# Edits to an antibody Fv against a TusA-related sulfurtransferase

The binder covers a surface of a TusA-related sulfurtransferase from Aquificota in which a Tyr-Cys-Pro loop lies alongside two helices and an acidic loop. Every structure and binding outcome described here comes from computation rather than experiment.

Target sequence: MAENLENINPDIVHDATGTYCPIPITELAKVVKQAKTGQIIELQADDEGAIQDVPAWCETTGNEYLGYIDEDGLLRFFVRKTQE

Starting antibody Fv: VH: QVQLVQSGGEVKKPGASVKVSCKASGYTSTRDATSWVRQAPGQGLEWMGWIRLYDGKANYEQKFQGRVTMTTDTSTGTAYMELRSLTSDDTAVYYCARPLGGGRGGVGAPGFVVWGQGTTVTVSS VL: DIQLTQSPDSLAVSLGERATINCKSSQSLFFIYSGRNFLAWYQQKPGQPPKLLIYWASTRQSGVPDRFSGSGSGTDFTLTISSLQAEDVAVYYCQQALSLPLTFGGGTKVDIK

Binder residues carry H: or L: for the heavy or light chain, and target residues have no prefix. Numbering is sequential along each chain.

Initially, L:Phe31 and L:Phe38 in CDR-L1 rest against Cys21 and Pro22, while L:Tyr33 lies on the helix bearing Trp57. CDR-L3 follows the other helix from Ile23 to Lys30. In CDR-H2, H:Trp50 meets Thr19 and H:Lys57 forms a salt bridge with Asp15. Each mutant is built on and compared with the current lead, beginning with this design.

## CDR-H3 and the light-chain loops

Mutant 1 (H:G101S, H:G108P, L:L100D) is predicted to bind far less avidly than the starting design, which is retained. The mutant cannot be placed reliably on the target, so its contacts are unknown. L:Leu100 lies against Ile23 in the lead, a greasy site that may suit aspartate poorly. Replacing two glycines could also restrict CDR-H3.

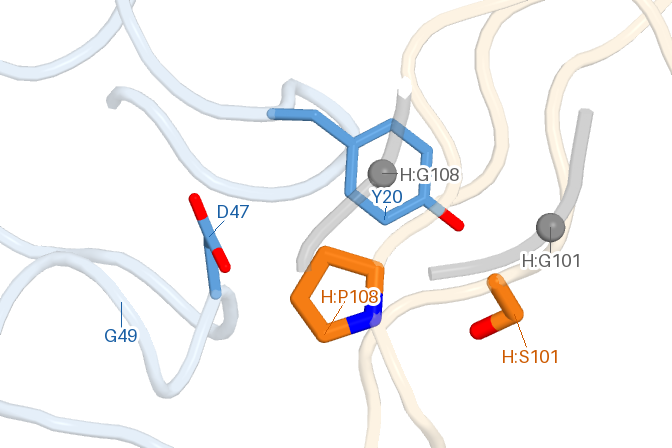
H:G108P and H:G101S near Tyr20, Asp47 and Gly49, with old side chains gray, new ones orange and target residues blue. In every panel, a dashed line is a polar contact in that particular model; the description keeps to bonds found in a majority of the models.

For mutant 2 (H:G108T, H:A109M, L:L98F, L:S99D), predicted affinity is greatly improved, and it becomes the current lead. Where L:Ser99 only grazes the helix, aspartate forms a salt bridge with Lys30 and a hydrogen bond to Thr26, despite the like charge of nearby Glu27. L:Phe98 still covers Pro22 and Thr26 but gives up a backbone hydrogen bond, and L:Phe31 now reaches Asp53. The edited heavy-chain residues make little contact, so CDR-L3 is the likelier source of the gain, although no edit is isolated.

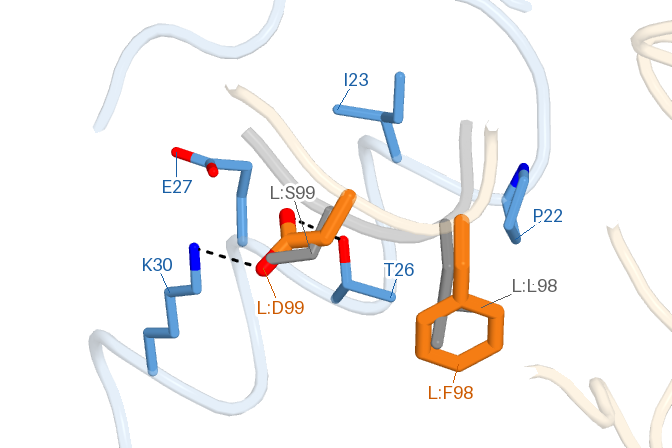
L:L98F and L:S99D with Pro22, Thr26, Glu27 and Lys30.

The computed binding outcome for mutant 3 (H:R104H, L:F31L), relative to the current lead, is a large loss. L:Phe31 spans Cys21, Pro22, Ile25 and Asp53, whereas leucine holds only Pro22, and L:Tyr33 loses its hydrogen bond to Thr60. Neither residue at H:104 makes steady contact here, suggesting that the missing aromatic ring is the main cost.

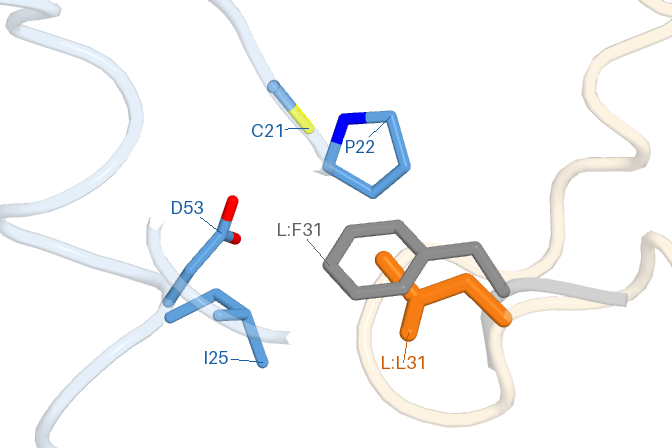
L:F31L with Cys21, Pro22, Ile25 and Asp53.

## CDR-H1 and its surroundings

Mutant 4 (H:T28L, H:L53P) is expected to bind more avidly than the current lead and replaces it. Neither position engages the target before or after. H:Lys57 gains packing against Gly18, while H:Arg31 loses its packing against Asp46. Proline might stiffen CDR-H2 usefully, but the contacts do not explain the gain.

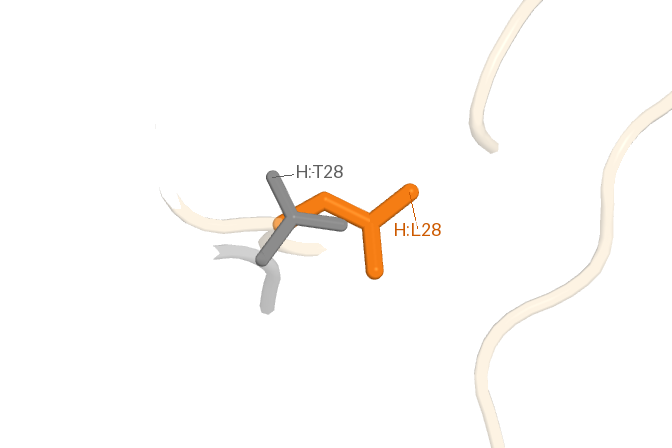
H:T28L, with no target residue near enough to draw.

Predicted affinity for mutant 5 (H:R31E, H:T34I, L:A97L) is improved, and all three edits enter the current lead. H:Glu31 keeps the backbone hydrogen bond to Tyr20, H:Ile34 makes no steady contact, and L:Leu97 only brushes Pro22, as alanine does. The benefit may be indirect, since H:Arg104 now lies against Asp46 and pairs its backbone with that of Glu48.

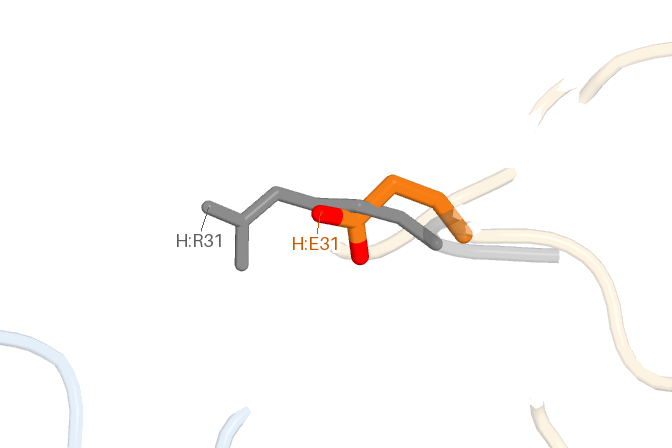
H:R31E, with no target residue within drawing range.

For mutant 6 (H:E31K, H:G101V), the modelled binding outcome is a wash, and the lead stands. Lysine keeps the Tyr20 bond and adds one to the Asp46 backbone, while H:101 remains disengaged. H:Val107 picks up Tyr20, Cys21 and Asp47, but the H:Ala33 bond to Tyr20 and some CDR-H2 packing disappear. These changes may cancel.

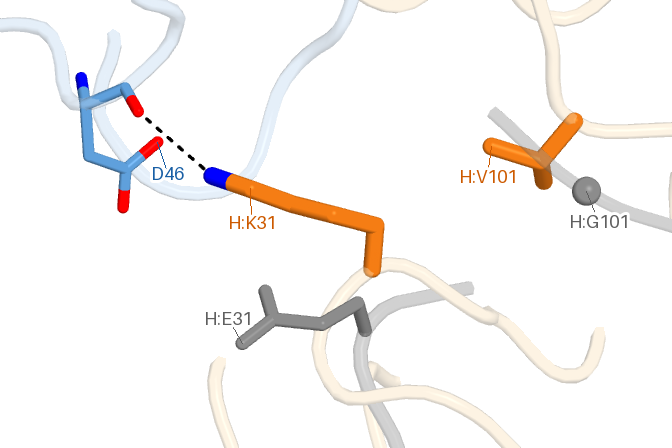
H:E31K and H:G101V with Asp46.

Mutant 7 (H:E31K, H:A33L, L:Y33F) is predicted to bind much as the current lead does and is not kept. H:Lys31 and H:Leu33 both lean on Tyr20, though the backbone bond from H:33 is lost. Lacking the hydroxyl, L:Phe33 releases Thr60 but stays on Ala56 and Trp57. New hydrogen bonds, from H:Arg52 to Tyr20 and the L:Leu100 backbone to Lys30, may compensate.

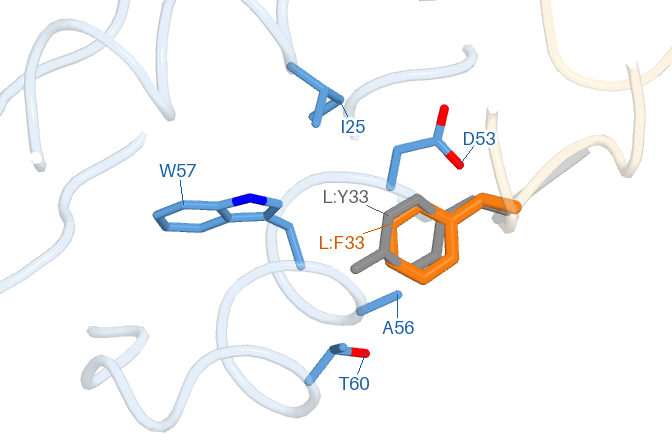
L:Y33F with Ala56, Trp57 and Thr60.

## Both sides of the Tyr20 to Pro22 loop

Modelled affinity for mutant 8 (H:G103I, L:F31G, L:D99T) is severely compromised. Glycine forfeits all the packing of L:Phe31. L:Thr99 hydrogen-bonds to Thr26 and Lys30 but, being neutral, cannot form the salt bridge. H:Arg104 also leaves Asp46 and Glu48. Closer contact with Tyr20 through H:Ile103 appears insufficient to offset these losses.

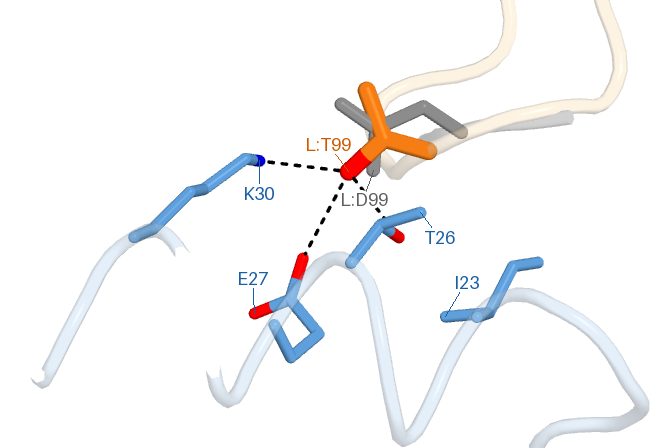
L:D99T with Ile23, Thr26, Glu27 and Lys30.

Against the current lead, mutant 9 (H:M109V, L:F31L, L:F38Q, L:L97I) gives a large predicted loss in binding. No dependable model of this complex emerges. In the lead, H:Met109 touches Tyr20 and both phenylalanines cover Cys21 and Pro22, so removing the two rings together plausibly dismantles a hydrophobic seat for the loop.

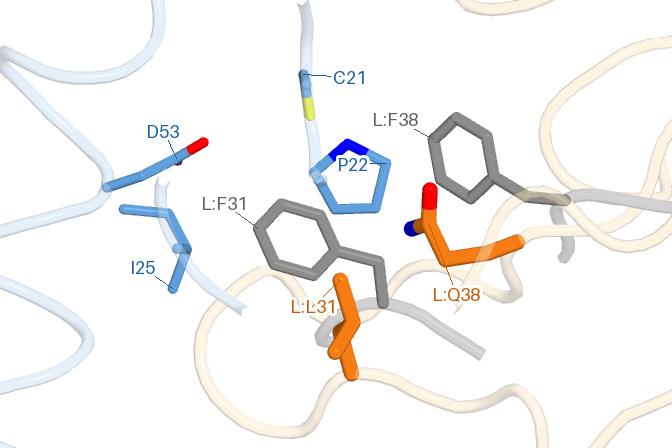
L:F31L and L:F38Q with Cys21, Pro22, Ile25 and Asp53.

Mutant 10 (H:R52Q, H:G105E, L:F98L, L:L100I) is expected to bind far less avidly than the current lead. H:Gln52 exchanges the Asp46 salt bridge for hydrogen bonds to the backbones of Asp15 and Thr17. The binder shifts, CDR-H1 loses contacts with Tyr20, and L:Ile100 meets Glu27 instead of Ile23. H:Glu105 makes no steady contact and may be repelled by Asp47 and Glu48, but the movement obscures individual contributions.

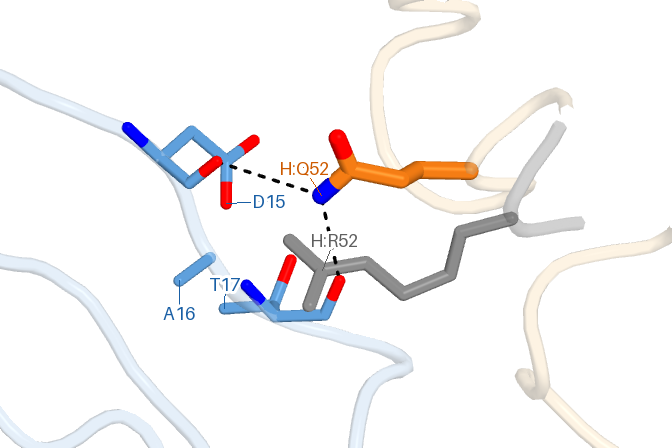
H:R52Q with Asp15, Ala16 and Thr17, the old binder overlaid on the new pose.

For mutant 11 (H:G105D, L:F31L, L:F38K), computed affinity is sharply reduced. L:Leu31 again reaches only Pro22, and L:Tyr33 leaves Thr60. L:Lys38 keeps Pro22 and bonds to the Cys21 backbone, probably a poor substitute for a ring covering both. H:Asp105 loses glycine's faint contact with Asp47 and Glu48.

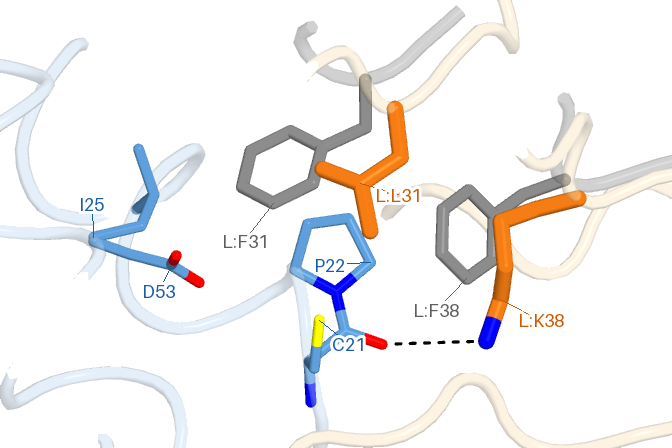
L:F31L and L:F38K with Cys21, Pro22, Ile25 and Asp53.

The predicted binding outcome for mutant 12 (H:W50F, L:F98L, L:L100I) is a large loss. H:Trp50 stretches across Thr19, Tyr20 and Ile23, and the smaller phenylalanine misses Tyr20. Both edited light-chain residues keep their packing partners, though leucine offers less surface than phenylalanine. H:Arg104 releases Asp46 and Glu48, and L:Phe31 loses Asp53, suggesting a general loosening.

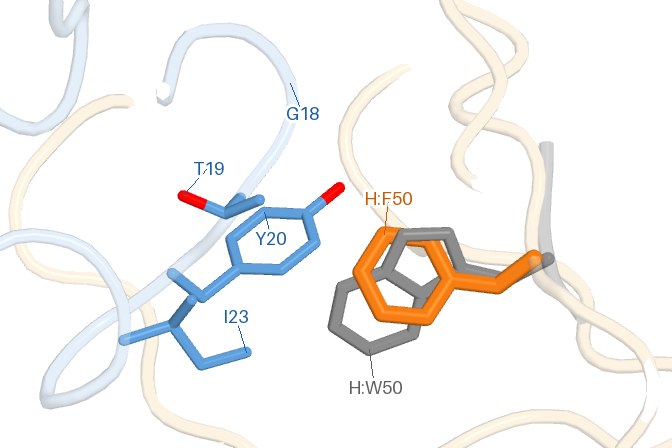
H:W50F with Gly18, Thr19, Tyr20 and Ile23.

Mutant 13 (H:E31K, H:A58T, H:M109I, L:Y33F) is modelled as binding far less avidly than the current lead. Tyr20 loses its contacts with H:31, H:33 and H:109, and H:Trp50 leaves Ile23. L:Phe33 retains its packing without the Thr60 hydrogen bond. Because H:E31K and L:Y33F are tolerated in mutant 7, suspicion falls on the shorter, branched H:Ile109, although H:Thr58 could act without touching the target.

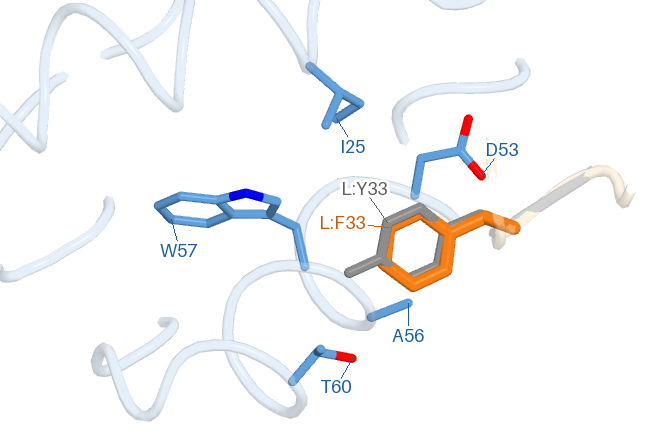
L:Y33F beside Ala56, Trp57 and Thr60.

Predicted affinity for mutant 14 (H:R52V, H:N59F, L:F31L, L:F98V) is severely compromised. H:Val52 rests on Gly18 and Tyr20 in place of the Asp46 salt bridge, and H:Phe59 finds no partner. L:Leu31 keeps only Pro22, while L:Val98 trades its packing for a backbone bond to Thr26. The losses of charge pairing and aromatic surface probably add together.

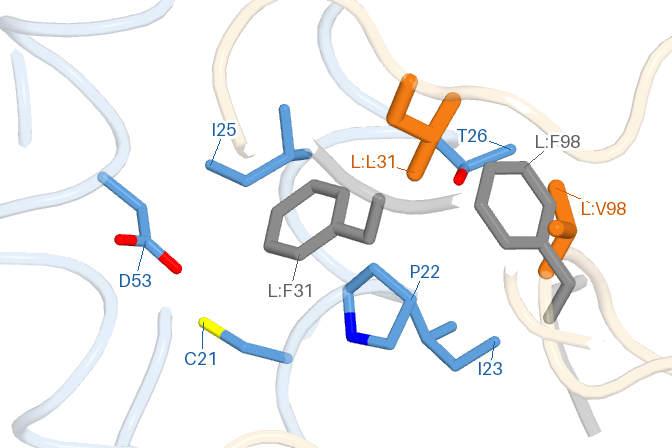
L:F31L and L:F98V with Cys21, Pro22, Ile25 and Thr26.

## The acidic patch and the Ile23 edge

With the current lead as reference, mutant 15 (H:R104N, H:G105N, H:G106Q, L:L100Q) gives a computed loss in binding. The edited CDR-H3 stretch gives up its packing against Asp46 and its backbone bonds to Asp47 and Glu48, perhaps because the glycines permit a turn that other residues disfavor. L:Gln100 keeps Ile23 and adds a hydrogen bond to Glu27, apparently too little to compensate.

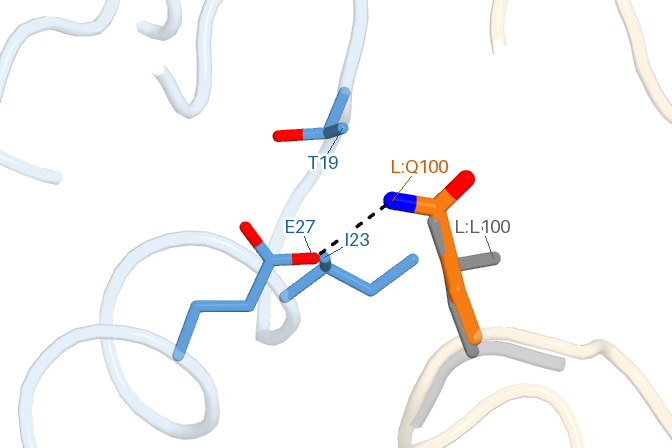
L:L100Q with Thr19, Ile23 and Glu27.

Mutant 16 (L:F31N, L:L97Q, L:L100M) is predicted to bind far less avidly than the current lead. Small, polar L:Asn31 retains only Pro22 from the patch that phenylalanine covers, a likely cause. L:Gln97 remains peripheral, and L:Met100 adds Thr19 to its Ile23 contact. The L:Asp99 bond to Thr26 and the H:Arg104 contacts also disappear.

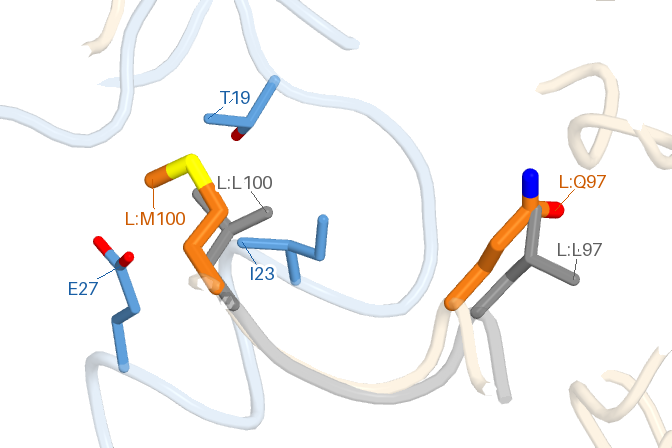
L:L100M and L:L97Q with Thr19, Ile23 and Glu27.

For mutant 17 (H:D55Y, H:R104G, H:G105I), expected affinity is compromised. Tyrosine removes a like charge near Asp46, and H:Ile105 settles against Glu48. However, H:Gly104 keeps none of arginine's contacts, and H:Gly106 loses its bond to Asp47. The hold of CDR-H3 on this patch seems to outweigh the relief of repulsion.

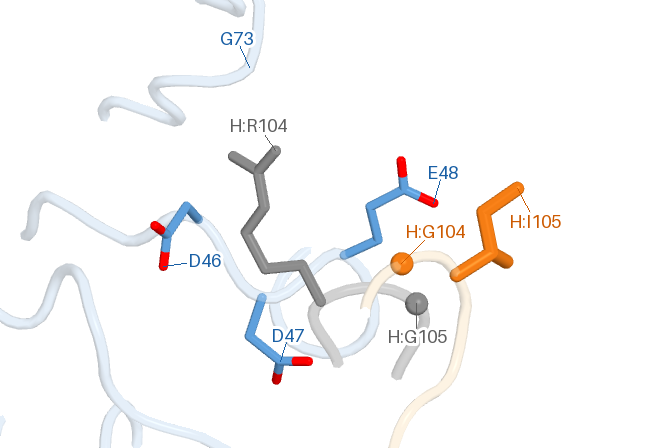
H:R104G and H:G105I with Asp46, Asp47 and Glu48.

The modelled binding outcome for mutant 18 (H:A33M, H:R52T, H:M109I, L:L97E) is a loss. H:Thr52 cannot form the Asp46 salt bridge, H:Ile109 again misses Tyr20, and H:Met33 touches Tyr20 without the backbone bond. L:Glu97 puts a charge beside largely nonpolar residues. New contacts, including a hydrogen bond from H:Tyr54 to Asp46, may cushion the effect.

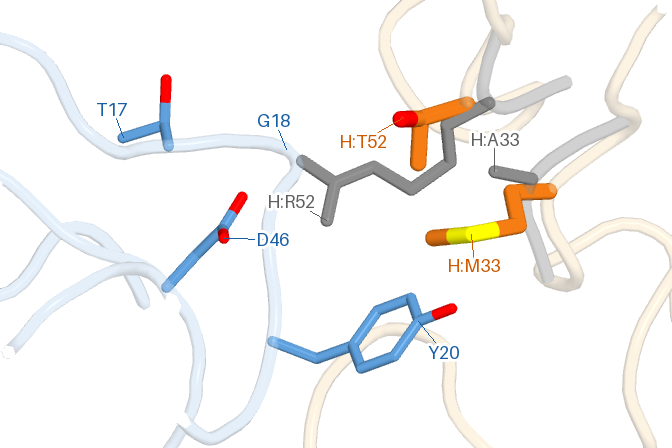
H:R52T and H:A33M with Thr17, Gly18, Tyr20 and Asp46.

## The whole interface

Mutant 5 is the best design overall, with a confidently modelled interface and far better predicted binding than the start. It carries H:T28L, H:R31E, H:T34I, H:L53P, H:G108T, H:A109M, L:A97L, L:L98F and L:S99D.

Final antibody Fv: VH: QVQLVQSGGEVKKPGASVKVSCKASGYLSTEDAISWVRQAPGQGLEWMGWIRPYDGKANYEQKFQGRVTMTTDTSTGTAYMELRSLTSDDTAVYYCARPLGGGRGGVTMPGFVVWGQGTTVTVSS VL: DIQLTQSPDSLAVSLGERATINCKSSQSLFFIYSGRNFLAWYQQKPGQPPKLLIYWASTRQSGVPDRFSGSGSGTDFTLTISSLQAEDVAVYYCQQLFDLPLTFGGGTKVDIK

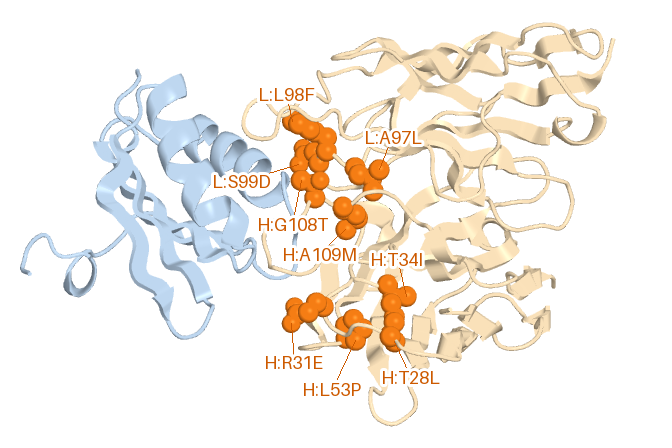
The final complex, with the target pale blue, the binder pale orange and side chains that differ from the start as orange spheres.

Because edits always come in groups, preferences at single positions are inferences. The predictions most consistently favor aromatic cover around Pro22, with phenylalanine at L:31 above all, and also at L:38 and L:98. Around Tyr20 they favor a broad ring at H:50 and a long, unbranched methionine at H:109. An aromatic ring at L:33 suits Ala56 and Trp57, and leucine at L:100 suits Ile23.

Around this core, the predictions favor complementary charges: L:Asp99 for Lys30 and H:Arg52 for Asp46, alongside the unedited pairing of H:Lys57 with Asp15. They also favor arginine followed by two glycines at H:104 to H:106, against the acidic patch. H:31, which bonds through its backbone, can accept either charge. The changes to avoid are shrinking the aromatic residues, neutralizing the salt bridges, and adding bulk or negative charge at those two glycines, even when new hydrogen bonds appear in exchange.